# Designing a minibinder against a Streptomyces WXG100 protein

A binder for this site has to cover greasy side chains while accommodating the charged and polar groups around them. The target is a WXG100 family type VII secretion target from Streptomyces, possibly one domain of the full protein. Its helices expose tryptophans and a phenylalanine among glutamines, acids and arginine, and a neighbouring loop adds more aromatic surface and charge.

All structures here were computer models, and every effect on binding was predicted from them rather than measured.

Target sequence: MAHTIDELVELQRAADAAQAELQRVQKAFGRPTEGRWAAEQHTEWETAFRAWSDLSRQVQLAITEHAESEGTSRGELEAEVQRRARQPEQDGPGGE

Starting binder, 68 residues: PNRYDYESEEEYQEALDEAEDRALDFLSIYRDWKRRGGEGDYAGFSPRSLEDMAEILEQRLEEIRRAR

This is the structural model for those sequences.
């Protein structure tokens, strides 16, 4: 099933959020080359890396499927999806 | 992956395979990024972060190989 572009953007945002979590973990733990990570820190980092890797793979596959189904450039689609995912979401007025 | 988290040796070996695949996928991307000159961000990660991630994953690959 092909995703719509809006769905690709949402999936990319999830991948971006996972990437931000991984960066947070790396910043909190410091550089691994200093030999200061405990086993629990490696496990937490690996969990975050796994989540990011899985989401990135999902969005990349979905982008490829969309580009193939539309007959469009994968590279141009990927750039557009990434660009839109980095834009702040606009909440409509209206409250619900 | 830790062996005691799995019910069987087969499940453990599959988890090791998955961890290895993820590490190799990232390192392939990292190697391509370095080949292009290693400048600019990739996937939102700074060059320093990418280098750190590569070092962690290289160590993990060695650990995975020993666990087999």
């Amino acid at each position: 099933m092909a995703h719509t572009i809006d769905e690709l953007v949402e999936l990319q945002r999830a991948a971006d959020a996972a990437q931000a979590e991984l960066q947070r973990v790396q910043k909190a733990f410091g550089r691994p080359t200093e030999g200061r990570w405990a086993a629990e820190q490696h496990t937490e980092w690996e969990t975050a890396f796994r989540a990011w890797s899985d989401l990135s793979r999902q969005v990349q596959l979905a982008i490829t499927e969309h580009a193939e189904s539309e007959g469009t450039s994968r590279g141009e689609l990927e750039a557009e999806v990434q660009r839109r995912a980095r834009q702040p979401e606009q909440d409509g007025p209206g409250g619900e | 992956p830790n062996r005691y988290d799995y019910e069987s040796e087969e499940e453990y070996q599959e988890a090791l395979d998955e961890a290895e695949d993820r590490a190799l996928d990232f390192l392939s991307i990292y190697r391509d990024w370095k080949r292009r000159g290693g400048e600019g961000d990739y996937a939102g990660f700074s060059p320093r972060s990418l280098e750190d991630m590569a070092e962690i994953l290289e160590q993990r690959l060695e650990e995975i190989r020993r666990a087999r």

In the starting model, the binder's first helix presented Arg22 and Phe26 to the target, a loop contributed Gly44 and Phe45, and the second helix supplied Arg48, Asp52, Met53, Glu55, Ile56 and Leu57. Each candidate was made from the best design so far and compared with it. Mutations always refer to the binder.

## Candidate 1

With Asp21→Gly and Arg22→Tyr, predicted binding dropped. In the binder's first helix, Asp21 had made no steady contact, while Arg22 had lain against target Arg50 and formed a salt bridge with Asp54. The variant could not be placed reliably on the target. Tyrosine cannot form that salt bridge, and glycine tends to destabilize helices, so either mutation could have contributed. The starting design was kept.

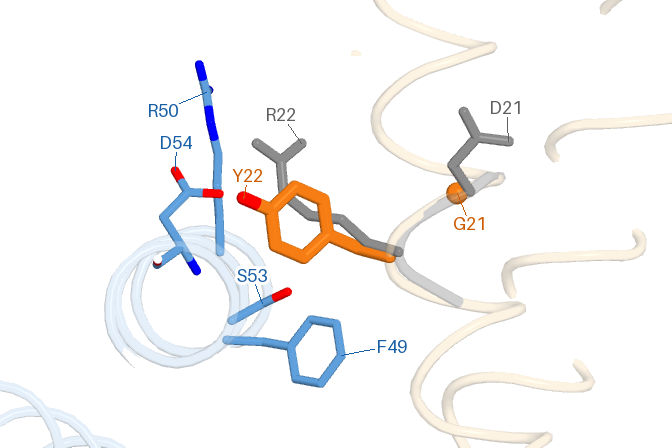
Asp21→Gly and Arg22→Tyr laid onto the earlier pose near target Phe49, Arg50, Ser53 and Asp54, with old side chains gray, new ones orange and target residues blue. Dashes in these pictures mark polar contacts in a single prediction; a bond that most other predictions lack is treated as absent in the text.

## Candidate 2

Phe26→Ile was computed to be strongly negative for binding. The ring, on the first helix, had rested against target Phe49 and Trp52, and without it the model found no dependable arrangement. Isoleucine is hydrophobic too, but it is shorter and branches near the backbone, so it probably could not cover the same aromatic surface. Phe26 stayed.

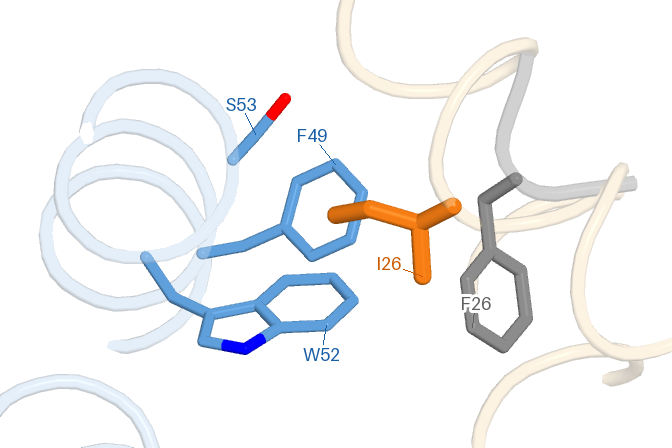
Phe26→Ile laid onto the earlier pose, beside target Phe49, Trp52 and Ser53.

## Candidate 3

The Glu55→Phe variant gained a great deal of predicted strength. On the second helix, glutamate had touched only target Thr33, whereas phenylalanine covered Pro32 as well. Aromatic rings sit well against proline, and replacing a charge with a nonpolar face probably made this patch easier to bury. Elsewhere, binder Arg22 gained contact with target Ser53, and the backbone of binder Gly44 lost its hydrogen bond to Gln19. This became the best design so far.

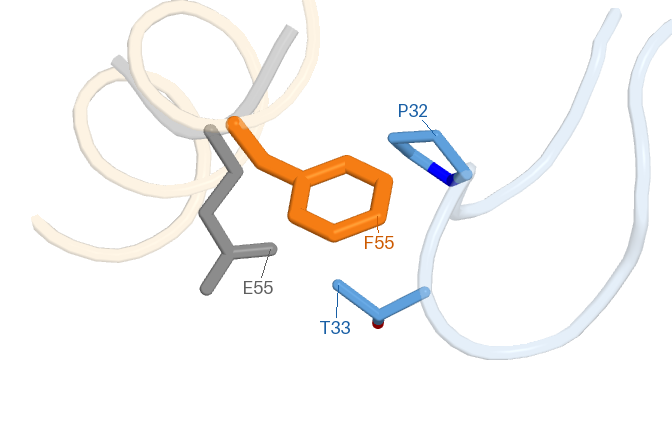
Glu55→Phe with target Pro32 and Thr33.

## Candidate 4

Asp52→Glu with Arg60→Asn was expected to make binding much weaker. In the best design so far, binder Asp52 touched target Pro32 and formed a salt bridge with Arg31, while binder Arg60, further along the second helix, paired with target Glu46. The variant's placement was uncertain. Glutamate keeps the charge but changes its reach, and asparagine has no charge, so both pairings may have suffered. Neither mutation was retained.

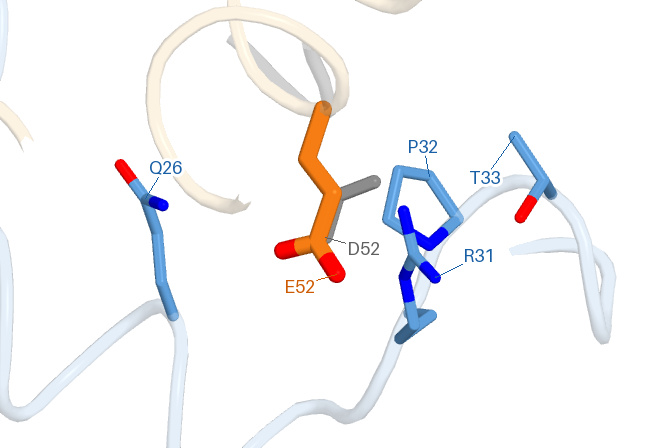
Asp52→Glu laid onto the earlier pose, near target Gln26, Arg31, Pro32 and Thr33.

## Candidate 5

Given Phe26→His, modelled binding fell sharply. Histidine still touched target Phe49 but no longer Trp52, which binder Ile29 now contacted. Binder Gly44 regained its hydrogen bond to Gln19, but binder Arg22, Met53 and Leu57 lost contact with Ser53, Gln26 and Phe49, respectively. Together with the isoleucine result, this suggested that the position needs a ring both broad and nonpolar. Phenylalanine was kept.

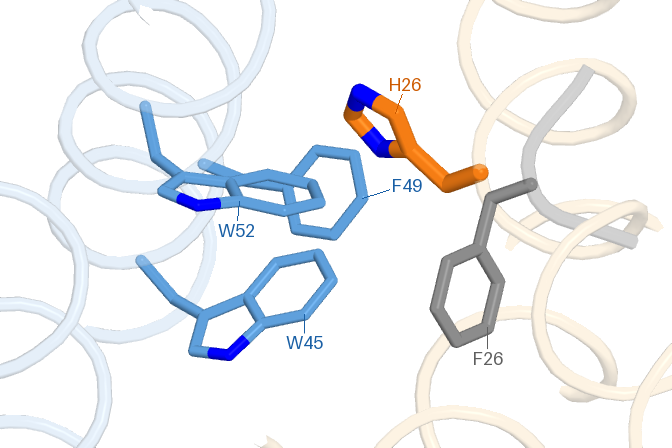
Phe26→His with target Trp45, Phe49 and Trp52.

## Candidate 6

The computed outcome of Asn2→Ser with Glu39→Asp was positive for binding. Both positions lay in binder loops, and neither made steady contact with the target before or after. The contacts therefore did not explain the gain, and neither mutation could be credited alone. Both were carried forward with Phe55 as the best design so far.

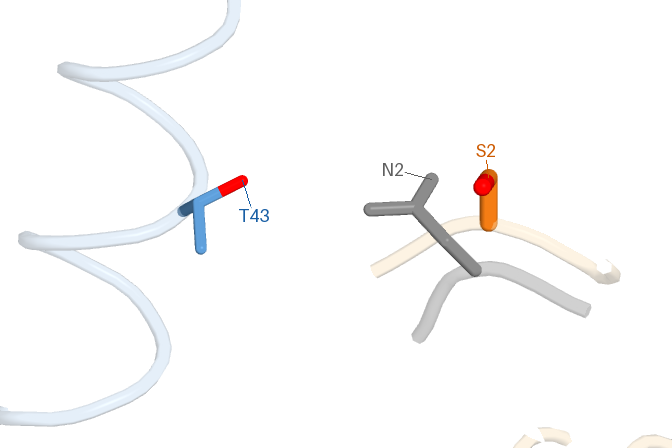
Asn2→Ser with target Thr43.

## Candidate 7

The variant carrying Phe45→Leu and Leu57→Arg lost much of its predicted strength. Binder Phe45 had reached from its loop to target Gln19, Leu22, Gln23 and Trp52, and Leu57 on the second helix had rested on Trp45 and Phe49. No trustworthy placement emerged. Shrinking one hydrophobic side chain and putting a charge in place of another could each have disrupted the interface. Both were discarded.

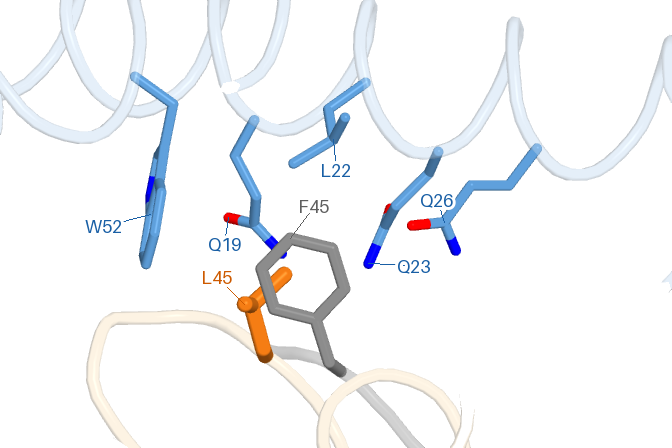
Phe45→Leu with target Gln19, Leu22, Gln23, Gln26 and Trp52.

## Candidate 8

There was reason to expect far weaker binding from Arg22→Tyr with Arg36→Ala. Position 36, on the first helix, made no steady contact in either form. The binder adopted a different pose: Tyr22 abandoned arginine's partners, Arg50, Ser53 and Asp54, to lie against target Gln26, Arg31, Pro32 and Trp45 and hydrogen-bond to the Gly30 backbone. These new contacts apparently did not make up for the original arrangement, and the pair was dropped.

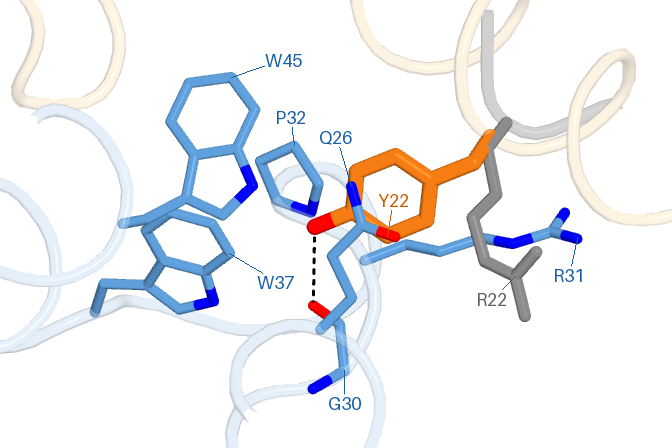
Arg22→Tyr with target Gln26, Gly30, Arg31, Pro32, Trp37 and Trp45, the old binder laid onto the new pose.

## Candidate 9

With Arg22→Tyr alone, predicted binding dropped steeply. The pose changed again, and tyrosine made the same contacts as in candidate 8, showing that this mutation was sufficient for the effect. Arginine's salt bridge to target Asp54 probably helped hold the binder in register, despite the like charge of nearby Arg50. Arg22 remained.

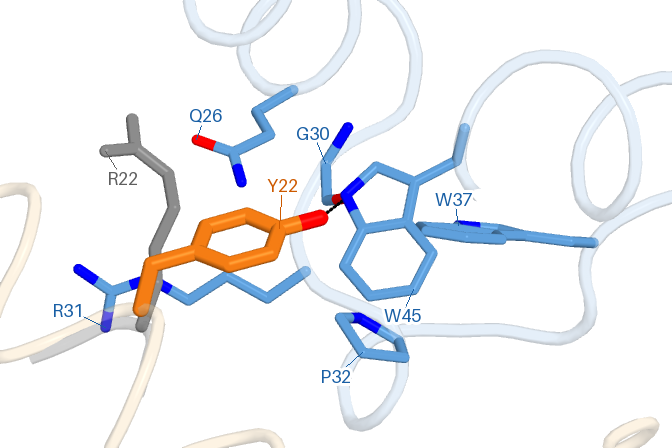
Arg22→Tyr alone, the old binder laid onto the new pose, with target Gln26, Gly30, Arg31, Pro32, Trp37 and Trp45.

## Candidate 10

Ser49→Trp was computed to be very unfavorable for binding. Serine, on the second helix, had only grazed target Gln26, whereas tryptophan lay against Gln23, Gln26 and Lys27. Binder Met53 lost contact with Gln26, and the Gly44 backbone hydrogen bond switched from Gln23 to Gln19. The bulky ring probably crowded this polar patch and disturbed its neighbours, a reminder that added contact can come at a cost. Serine was kept.

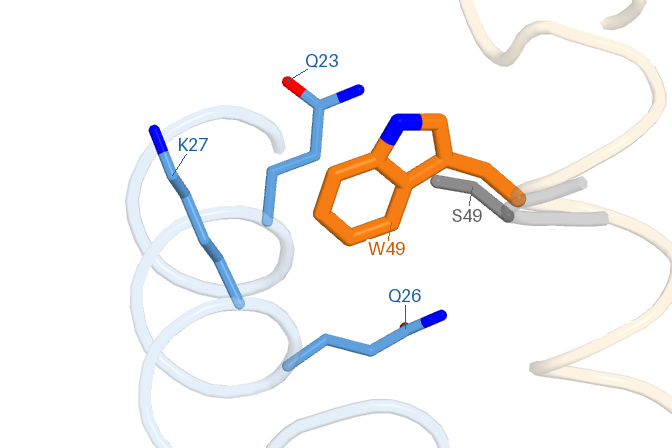
Ser49→Trp with target Gln23, Gln26 and Lys27.

## Candidate 11

The modelled interaction of the Arg22→Tyr, Lys34→Leu variant was far weaker than that of the best design so far. Position 34, on the first helix, had no steady target partner as either residue. Tyr22 again lay by target Pro32 and Trp45 in a changed pose, without the Asp54 salt bridge. Tyrosine alone had already produced such a loss, and neither mutation was adopted.

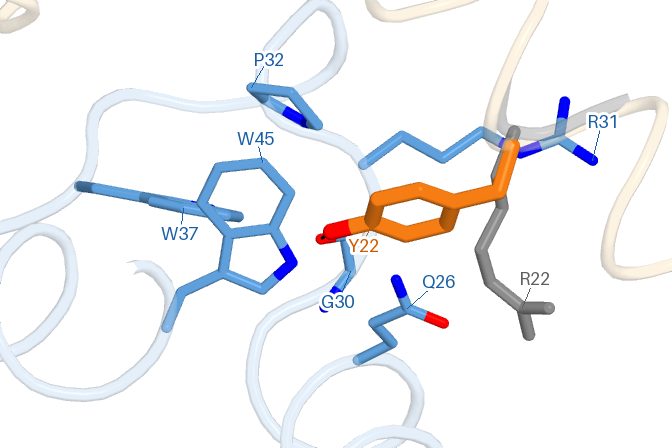
Arg22→Tyr from candidate 11 with target Gln26, Gly30, Arg31, Pro32, Trp37 and Trp45, the old binder laid onto the new pose.

## Candidate 12

Glu11→Asp with Arg22→Tyr was expected to weaken binding greatly. Shortening the acid at position 11, on the first helix, left it without steady target contact, as before. The binder was again repositioned, with Tyr22 hydrogen-bonded to the target's Gly30 backbone, so the tyrosine was the likely cause. The best design so far was unchanged.

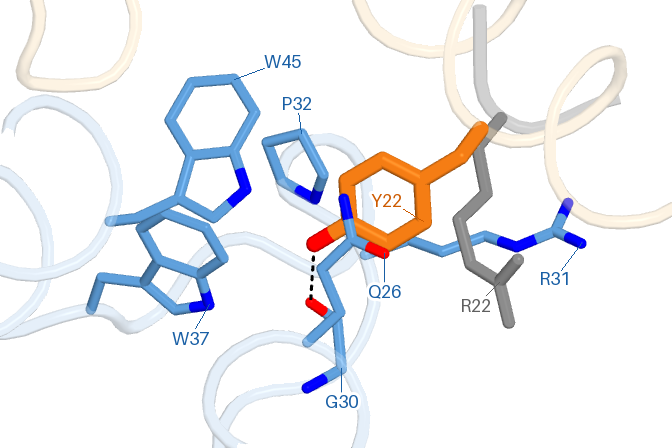
Arg22→Tyr from candidate 12 with target Gln26, Gly30, Arg31, Pro32, Trp37 and Trp45, the old binder laid onto the new pose.

## Candidate 13

Given Arg48→Glu and Arg60→Glu, predicted binding declined. These second-helix charge reversals had opposite local effects. Position 48 exchanged a like-charge contact with target Arg31 for a salt bridge, while position 60 exchanged its salt bridge with target Glu46 for a like-charge contact. The cost at position 60 may have outweighed any benefit at 48, but neither was tested alone. Both arginines stayed.

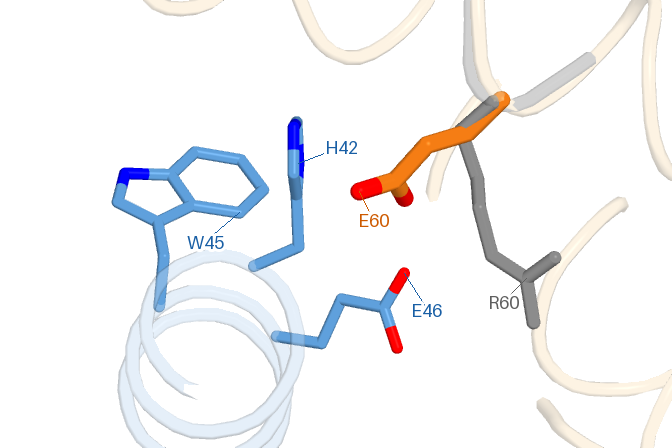
Arg60→Glu with target His42, Trp45 and Glu46.

## Candidate 14

The computed effect of Gly44→Tyr with Ile56→Tyr was strongly negative for binding. In the loop, Tyr44 kept the backbone hydrogen bond to target Gln23, touched Gln19 and Arg86, and hydrogen-bonded to the latter. On the second helix, Tyr56 kept isoleucine's contacts with target Pro32, Trp37 and Trp45 and added a hydrogen bond to His42. These contacts did not explain the loss, though strain from replacing a flexible glycine or crowding at position 56 was plausible. Neither tyrosine was retained.

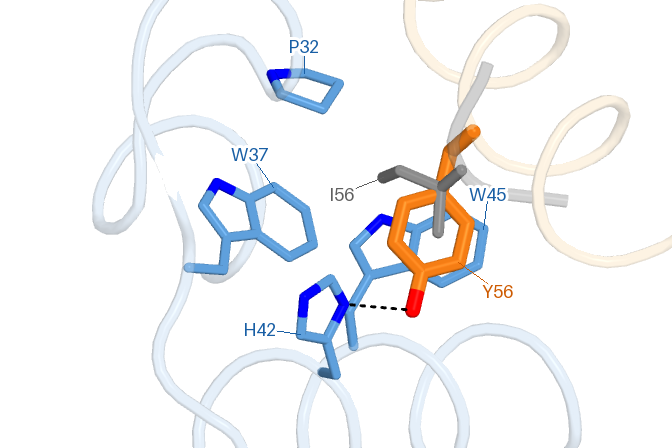
Ile56→Tyr with target Pro32, Trp37, His42 and Trp45.

## Candidate 15

The Pro1→Leu variant lost predicted strength. At the binder's N-terminus, proline had brushed target Thr43 and Glu46, while leucine made no steady contact. The rigid ring may have helped position the chain end, although such light contact was thin evidence for a cause. Proline was kept.

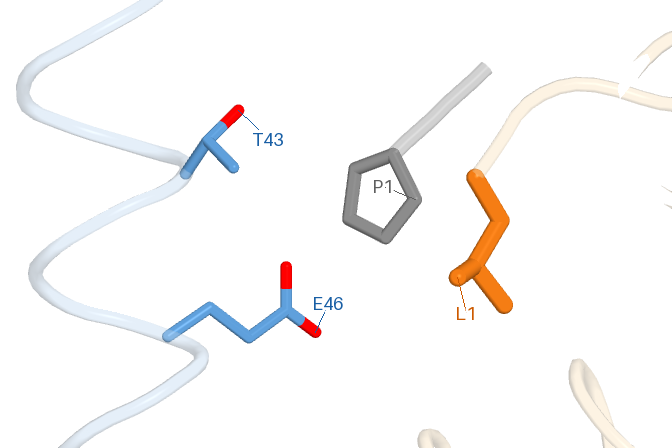
Pro1→Leu with target Thr43 and Glu46.

## Candidate 16

Lys34→Leu alone was expected to leave binding about the same. Neither side chain made steady contact with the target from this first-helix position, which fitted the flat outcome and supported tyrosine as the source of the loss in candidate 11. The mutation was not carried forward.

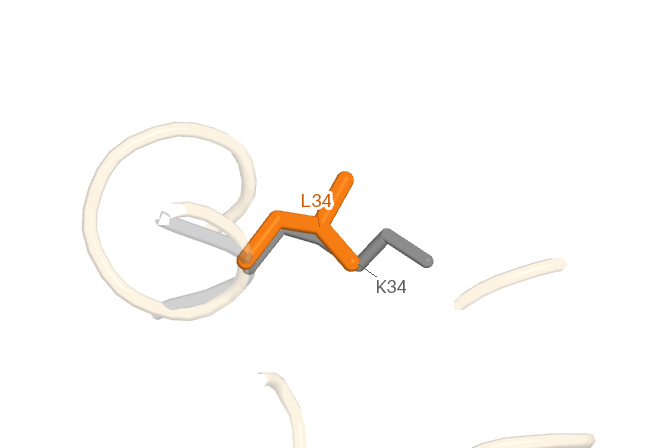
Lys34→Leu, with no target residue close enough to be drawn.

## Candidate 17

With Arg22→Trp and Asp52→Ile, modelled binding fell substantially. The binder's first helix lost the charge that had paired with target Asp54, and its second helix lost the charge that had paired with Arg31. The model could not settle on a placement. Nonpolar replacements probably suited these charged partners poorly, though their separate effects were unknown. Both were discarded.

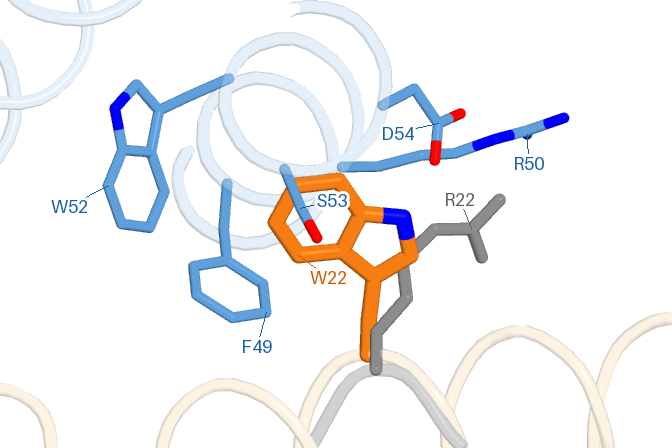
Arg22→Trp laid onto the earlier pose, near target Phe49, Arg50, Trp52, Ser53 and Asp54.

## Candidate 18

Phe26→Leu with Phe55→Met was computed to be highly unfavorable for binding. Met55 still touched target Pro32 and Thr33, but the pose shifted, and Leu26 contacted Glu46, Phe49 and Arg50 while losing Trp52. Binder Asp25 gained a salt bridge with target Arg50. However, binder Arg22 lost its bridge to Asp54, Ala43 its backbone hydrogen bond to Gln19, and Leu57 its contact with Phe49. The result fitted the earlier losses at position 26, although methionine may also have contributed. Neither mutation was kept.

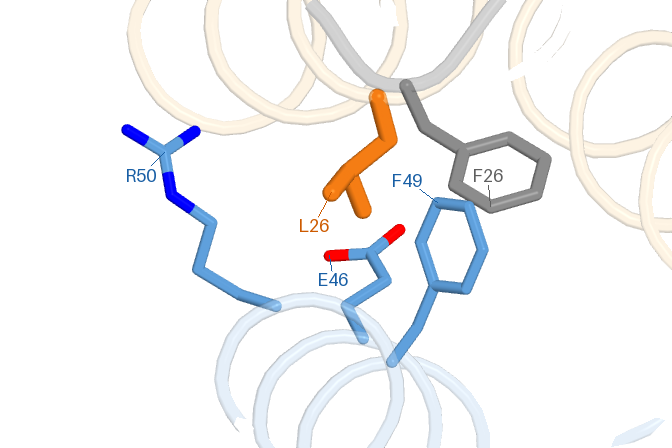
Phe26→Leu with target Glu46, Phe49 and Arg50, the old binder laid onto the new pose.

## The resulting design

Candidate 6 was the best overall, combining Glu55→Phe with Asn2→Ser and Glu39→Asp. Its interface was modelled with confidence, and its predicted binding was far better than that of the starting design.

Final binder: PSRYDYESEEEYQEALDEAEDRALDFLSIYRDWKRRGGDGDYAGFSPRSLEDMAFILEQRLEEIRRAR

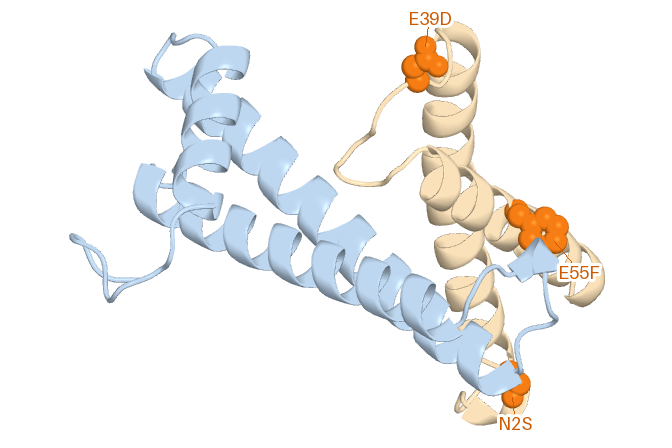
The final complex, with the target pale blue, the binder pale orange and the side chains that differ from the start as orange spheres.

## What this target wants from a binder

The predictions favored a hydrophobic centre with closely fitted side chains. The clearest evidence was for phenylalanine at binder position 26, against target Phe49 and Trp52, and at position 55, over Pro32 and Thr33. Binder Phe45 covered target Leu22 and Trp52, while Met53, Ile56 and Leu57 gathered around Trp45. Nonpolar side chains appeared to suit these positions, though none was varied alone.

Around that centre, the favored design paired binder Arg22 with target Asp54, Asp52 with Arg31, and Arg60 with Glu46. Of these, only position 22 was tested by itself. The binder's loop backbone at Ala43 and Gly44 hydrogen-bonded to target Gln19 and Gln23, beside the small Ser49.

The predictions argued against smaller or more polar replacements for Phe26, aromatic rings in place of Arg22, and tryptophan at position 49. Paired mutations also counselled caution about removing salt bridges, putting a charge at position 57, or introducing tyrosines at 44 and 56. In these models, extra contact was worth having only when it fitted the local surface and left the main interface in place.